# Mutating a minibinder against adenylate isopentenyltransferase

Target, adenylate isopentenyltransferase: MEQSRHKNRKEKLVVILGATGAGKSKLSVDLATRFSSEIINSDKIQVYQGLEITTNQITIQDRHGVPHHLLGYLRHDDTELTPGDFRLTAANTVSDITSRGKLPIIAGGSNSFIHALLTEHYNPKIDPFSSESRISKSLRYDCCFIWVDVSETVLFEYLVKRVDEMMDSGMFEELSGFYDPVKFNKTRFGIRKAIGVPEFDEYFKTVEKREFDKTAYDKAVDDIKENTLRLAKRQIRKIEKLRDAGWEIKRVDATTSFKAVLMSFEGRRRREIWEMDVLEPSVKIVNRFLVKD

Starting binder: MSLEEKYEYLLKLREKIKREIEEFKKRKKEVEEKIASGKVSEEERKDLKMELRFYLNFMILVNKKILRYTEEDIEEVERKIAKR

Every structure and change in binding described here is predicted, not measured.

## Step 1: F54Y

Q: Would the F54Y variant bind more weakly than the starting design, or more strongly?

A: Probably neither; the predictions are roughly equal. On the binder's second helix, Tyr54 rests against target Phe172 and Tyr217 and makes a backbone hydrogen bond to Tyr203, just as Phe54 does. Binder Arg53 and Phe58 gain contacts with target Asp168 and Phe172, respectively, without evident benefit. The starting design remains the current lead.

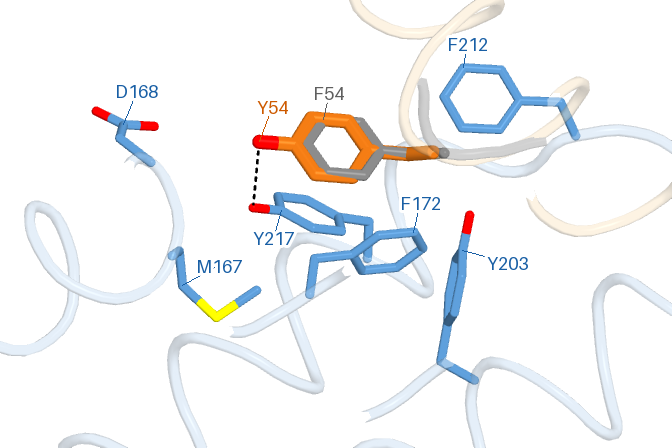
F54Y near target Phe172, Tyr203 and Tyr217, with the old side chain gray, the new one orange and target residues blue. Each close-up shows one of several predicted models, with close polar atoms joined by dashes; a bond that most other predictions lack is treated as absent in the text.

## Step 2: R53V

Q: Is binding lower or higher after R53V?

A: Far lower, by prediction. Binder Arg53 forms a salt bridge with target Glu173 and hydrogen-bonds to the backbone of Met167. Valine's short, neutral side chain can do neither, which may explain why the variant has no reliable placement.

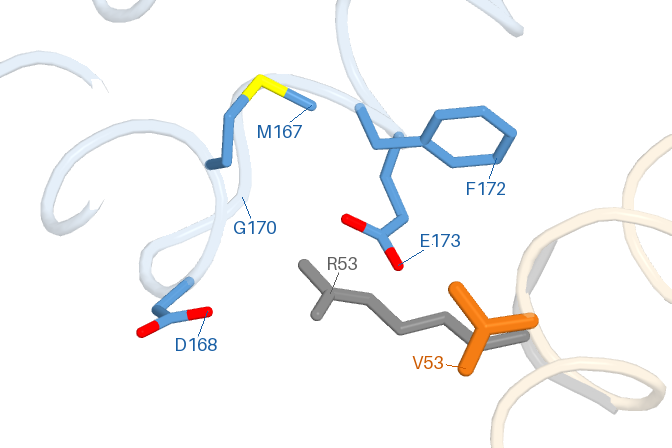
R53V overlaid on the earlier pose, near target Met167 and Glu173.

## Step 3: Y69F

Q: After Y69F, does the binder hold the target more or less avidly?

A: Much less avidly, the prediction suggests, with no clear binding mode. Farther along the second helix, Tyr69 hydrogen-bonds to target Asp180 and touches Val182. Phenylalanine lacks only the hydroxyl, pointing to that hydrogen bond as the important loss.

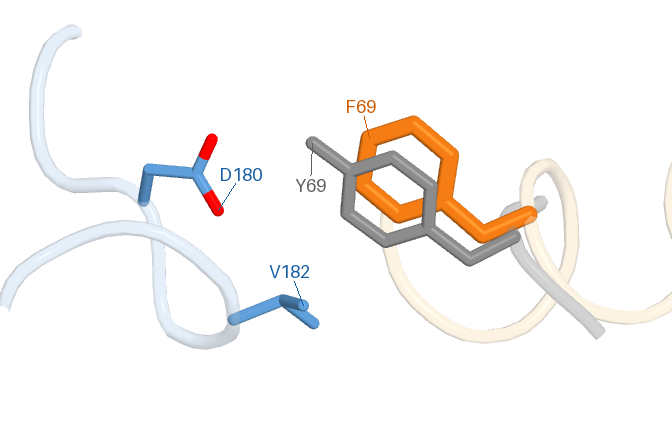
Y69F overlaid on the earlier pose, near target Asp180 and Val182.

## Step 4: R53P

Q: Would R53P weaken binding or strengthen it?

A: It is predicted to weaken it greatly, leaving the complex uncertain. Like valine, proline cannot replace arginine's bonds to target Met167 and Glu173. It may also distort the binder's helix.

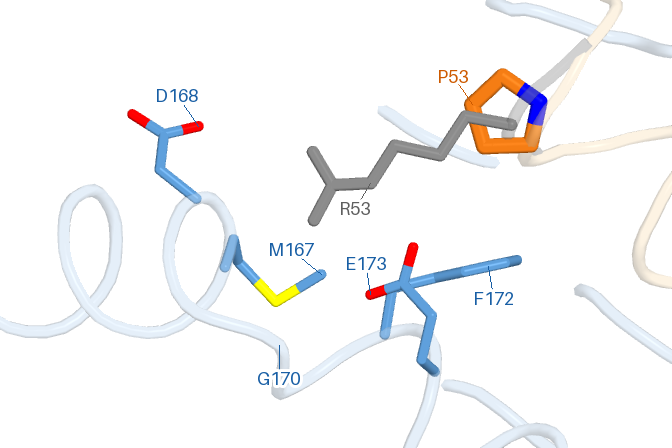
R53P overlaid on the earlier pose, near target Met167 and Glu173.

## Step 5: F54L

Q: Does F54L lower binding or raise it?

A: It raises predicted binding. Binder Leu54 keeps the contacts with target Phe172, Tyr203 and Tyr217 and adds Phe212, which binder Glu51 now touches too. A smaller, branched side chain may fit among these aromatic residues better than another ring does. This variant becomes the current lead.

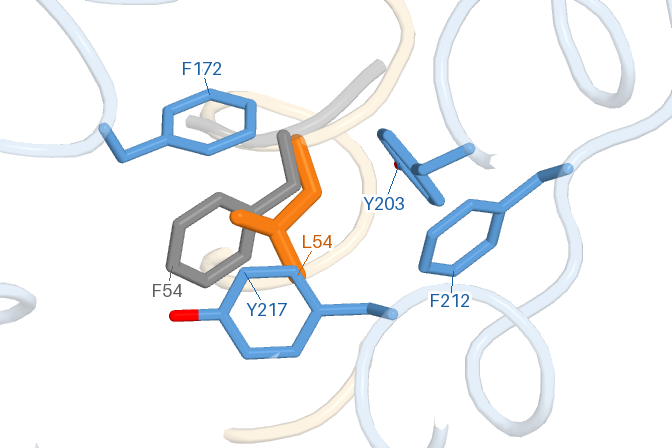
F54L among target Phe172, Tyr203, Phe212 and Tyr217.

## Step 6: L61E

Q: With L61E, is binding more or less avid?

A: Less avid, as modelled. Leu61, on the binder's second helix, lies against target Ser176, whereas glutamate finds no lasting partner. Losing that nonpolar packing seems to outweigh a new contact between binder Phe58 and target Glu208.

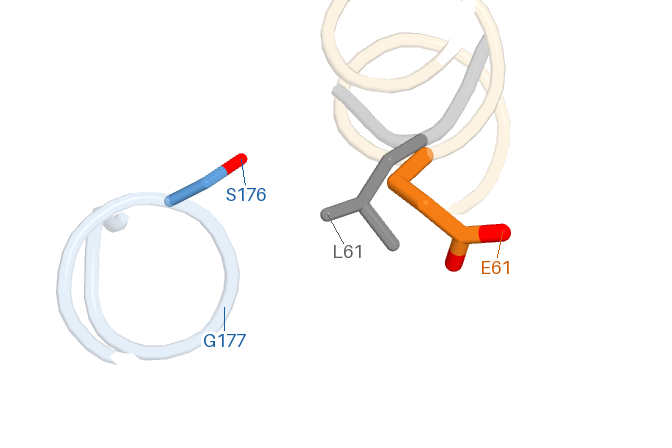
L61E beside target Ser176 and Gly177.

## Step 7: M59E

Q: Would the M59E variant bind more weakly than the current lead, or more strongly?

A: Far more weakly, by prediction, with no convincing docked arrangement. In the current lead, Met59 on the second helix leans on target Glu208. Glutamate would put like charges together, making repulsion a plausible contributor.

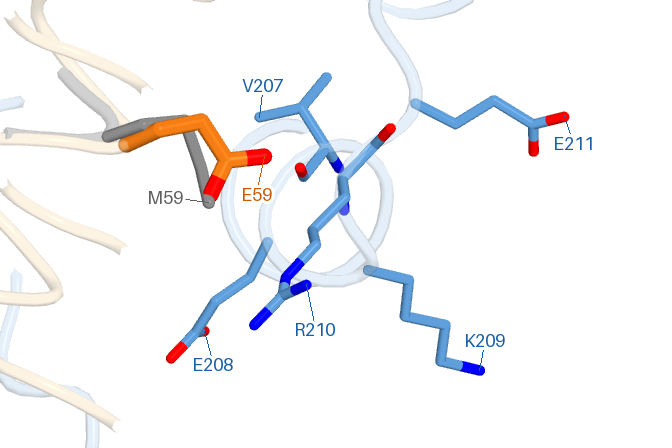
M59E overlaid on the earlier pose, near target Glu208 and Glu211.

## Step 8: K65Y

Q: Is binding lower or higher after K65Y?

A: Predicted binding is much lower, and the binder's position becomes doubtful. Its second-helix Lys65 hydrogen-bonds to the backbone of target Ser176, Gly177 and Tyr179 while lying against Pro181. A rigid tyrosine probably cannot mimic an ammonium group donating to several carbonyls at once.

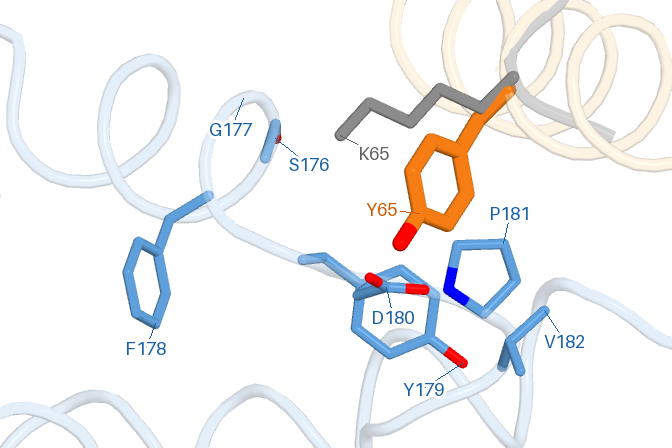
K65Y overlaid on the earlier pose, near target Ser176, Gly177, Tyr179 and Pro181.

## Step 9: F58Y

Q: After F58Y, does the binder attach more or less avidly?

A: Less avidly, the modelling suggests. Phe58, on the second helix, nestles against target Tyr179, Phe204 and Val207. Tyrosine keeps these, reaches Ser176 and hydrogen-bonds to Glu208, but binder Val62 loses touch with target Tyr179. Accommodating the hydroxyl may cost more than its new bond repays.

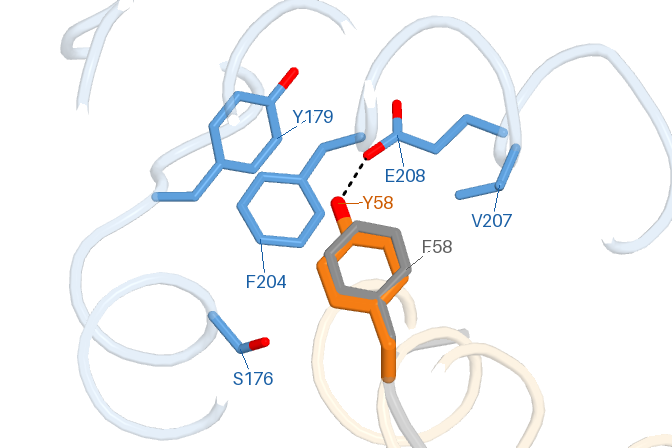
F58Y among target Ser176, Tyr179, Phe204, Val207 and Glu208.

## Step 10: K65D

Q: Would K65D make binding weaker or stronger?

A: Far weaker in the prediction, which yields no dependable complex. Aspartate's side chain cannot donate lysine's hydrogen bonds, and its negative charge probably sits badly beside the backbone oxygens of target Ser176, Gly177 and Tyr179.

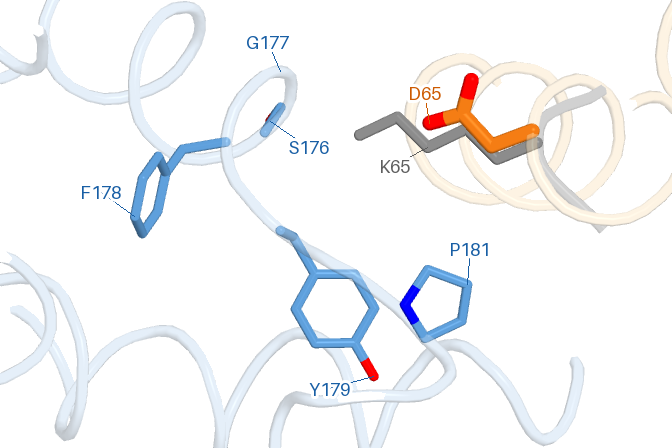
K65D overlaid on the earlier pose, near target Ser176, Gly177 and Tyr179.

## Step 11: L61F

Q: Does binding fall or rise with L61F?

A: Computed binding falls sharply, and no trustworthy placement emerges. Phenylalanine is nonpolar like binder Leu61, but its ring may be too bulky for the space against target Ser176. Together with L61E, this suggests that both shape and polarity matter here.

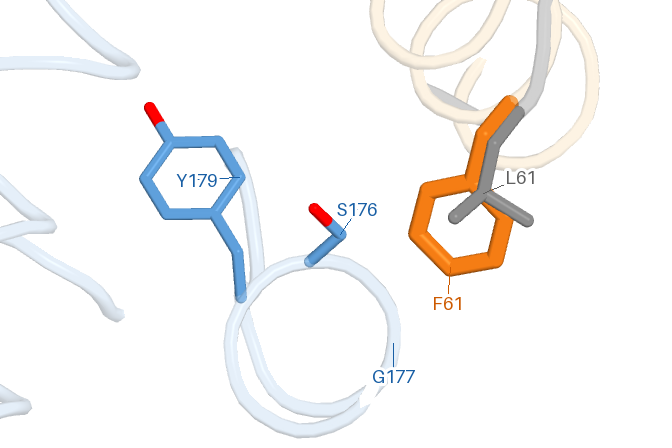
L61F overlaid on the earlier pose, near target Ser176, Gly177 and Tyr179.

## Step 12: R53E

Q: After R53E, is the target bound more or less avidly?

A: Far less avidly, by prediction, with the interface unresolved. Glutamate cannot supply arginine's hydrogen bond to target Met167 and would likely repel Glu173. Since valine and proline also fare badly, losing arginine's bonds may be explanation enough.

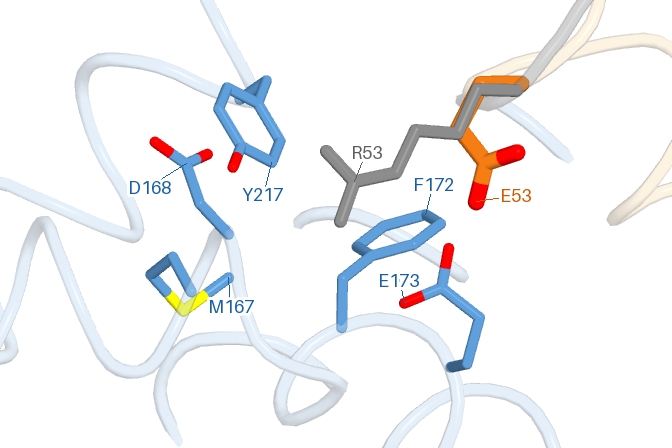
R53E overlaid on the earlier pose, near target Met167, Asp168 and Glu173.

## Step 13: K65Q

Q: Would the K65Q variant bind more weakly or more strongly?

A: Much more weakly, as computed, and without a settled pose. Glutamine can donate hydrogen bonds, but it is shorter than lysine and neutral. The target backbone around Gly177 appears to need lysine's reach, its charge or both.

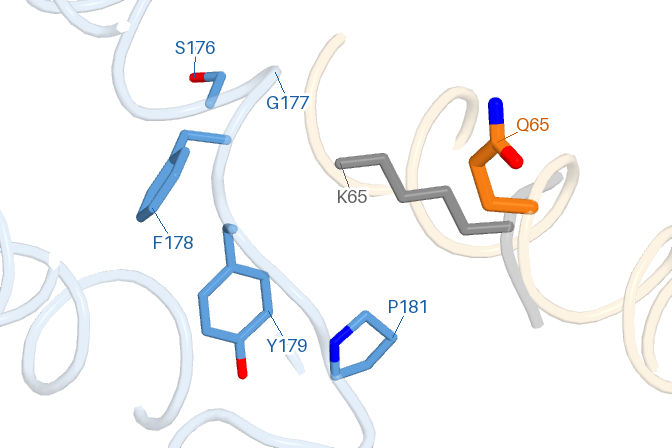
K65Q overlaid on the earlier pose, near target Ser176, Gly177 and Tyr179.

## Step 14: Y55Q

Q: Is binding lower or higher after Y55Q?

A: It is expected to be far lower, with the docking unclear. Tyr55, on the binder's second helix, lies across target Val207, Glu211 and Phe212. Glutamine presumably lacks the broad, flat surface needed to cover them.

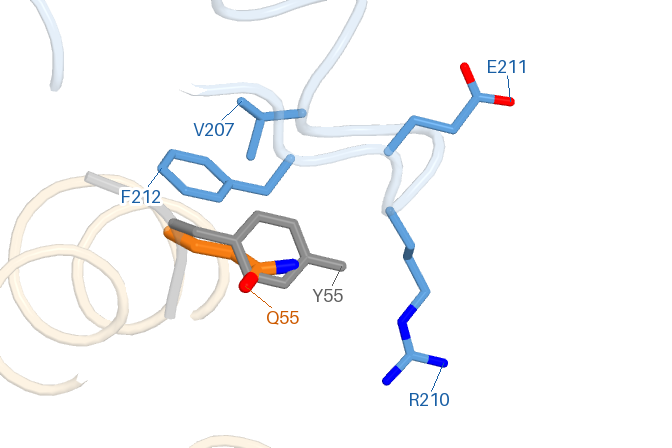
Y55Q beside target Val207, Glu211 and Phe212.

## Step 15: E51K

Q: After E51K, does the binder hold on more or less avidly?

A: More avidly, the prediction suggests. Second-helix Lys51 touches target Phe212 just as Glu51 does, so the new contacts lie elsewhere. Target Glu211 gains a salt bridge from binder Arg27 and a hydrogen bond from binder Tyr55, while binder Phe58 meets target Glu208. Reversing the charge may ease the approach to this acidic stretch. The variant, which retains F54L, becomes the current lead.

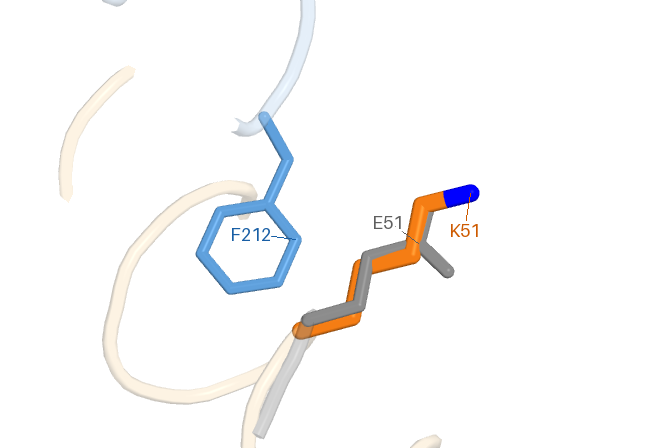
E51K beside target Phe212.

## Step 16: M59R

Q: Would M59R weaken or strengthen binding relative to the current lead?

A: It greatly weakens predicted binding and leaves no credible pose. Arginine might have paired with target Glu208, yet both charges tried at binder position 59 do poorly. Methionine's uncharged packing may be what counts.

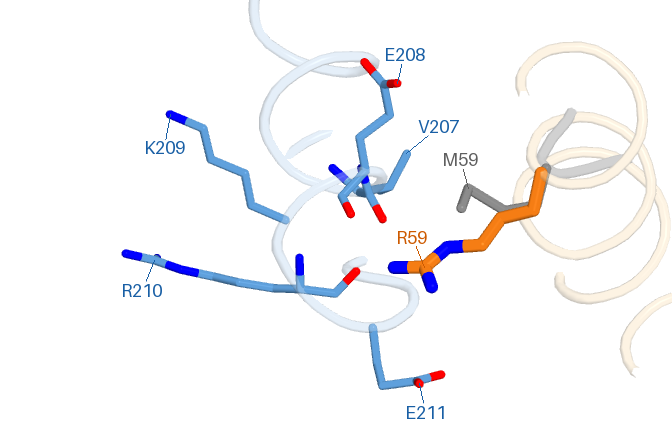
M59R overlaid on the earlier pose, near target Glu208, Lys209 and Arg210.

## Step 17: R27Y

Q: Is binding lower or higher with R27Y?

A: Lower, as modelled. Arg27 reaches from the binder's first helix to pair with target Glu211, whereas tyrosine makes no consistent contact. Binder Tyr55 also loses its hydrogen bond and packing with Glu211, suggesting that the salt bridge holds this glutamate in place.

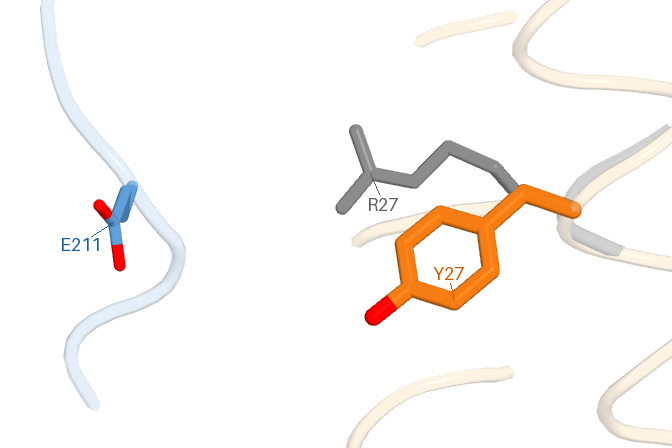
R27Y beside target Glu211.

## The design with E51K+F54L

The best design overall carries E51K+F54L and is predicted to bind far better than the start, with a confidently modelled interface.

Final binder: MSLEEKYEYLLKLREKIKREIEEFKKRKKEVEEKIASGKVSEEERKDLKMKLRLYLNFMILVNKKILRYTEEDIEEVERKIAKR

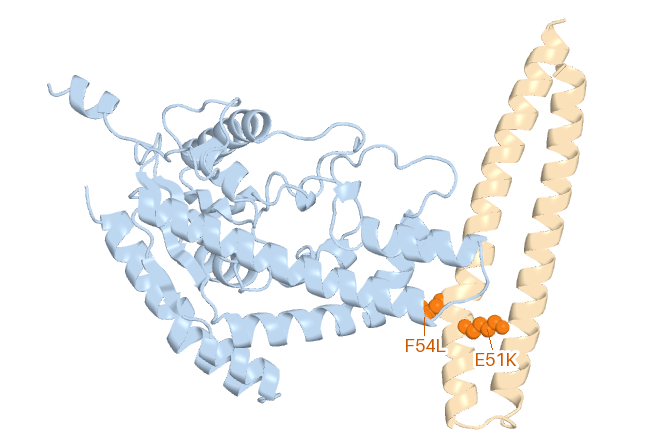
The final complex, with the target pale blue, the binder pale orange and the E51K+F54L side chains as orange spheres.

## What this target wants

The predictions favor a binder whose second helix carries three polar anchors: arginine at 53 for target Glu173 and the Met167 backbone, lysine at 65 for the target backbone around Gly177, and tyrosine at 69 for target Asp180.

Between these anchors, they favor well-fitted, uncharged side chains on the binder: leucine at 54 and 61, tyrosine at 55, phenylalanine at 58 and methionine at 59. Near the target loop holding Glu211 and Phe212, they favor positive charge, supplied by binder Lys51 and first-helix Arg27.

They argue against replacing any anchor, removing the ring at 55, adding a hydroxyl at 58, placing either charge at 59, or putting an acid or a bulky ring at 61.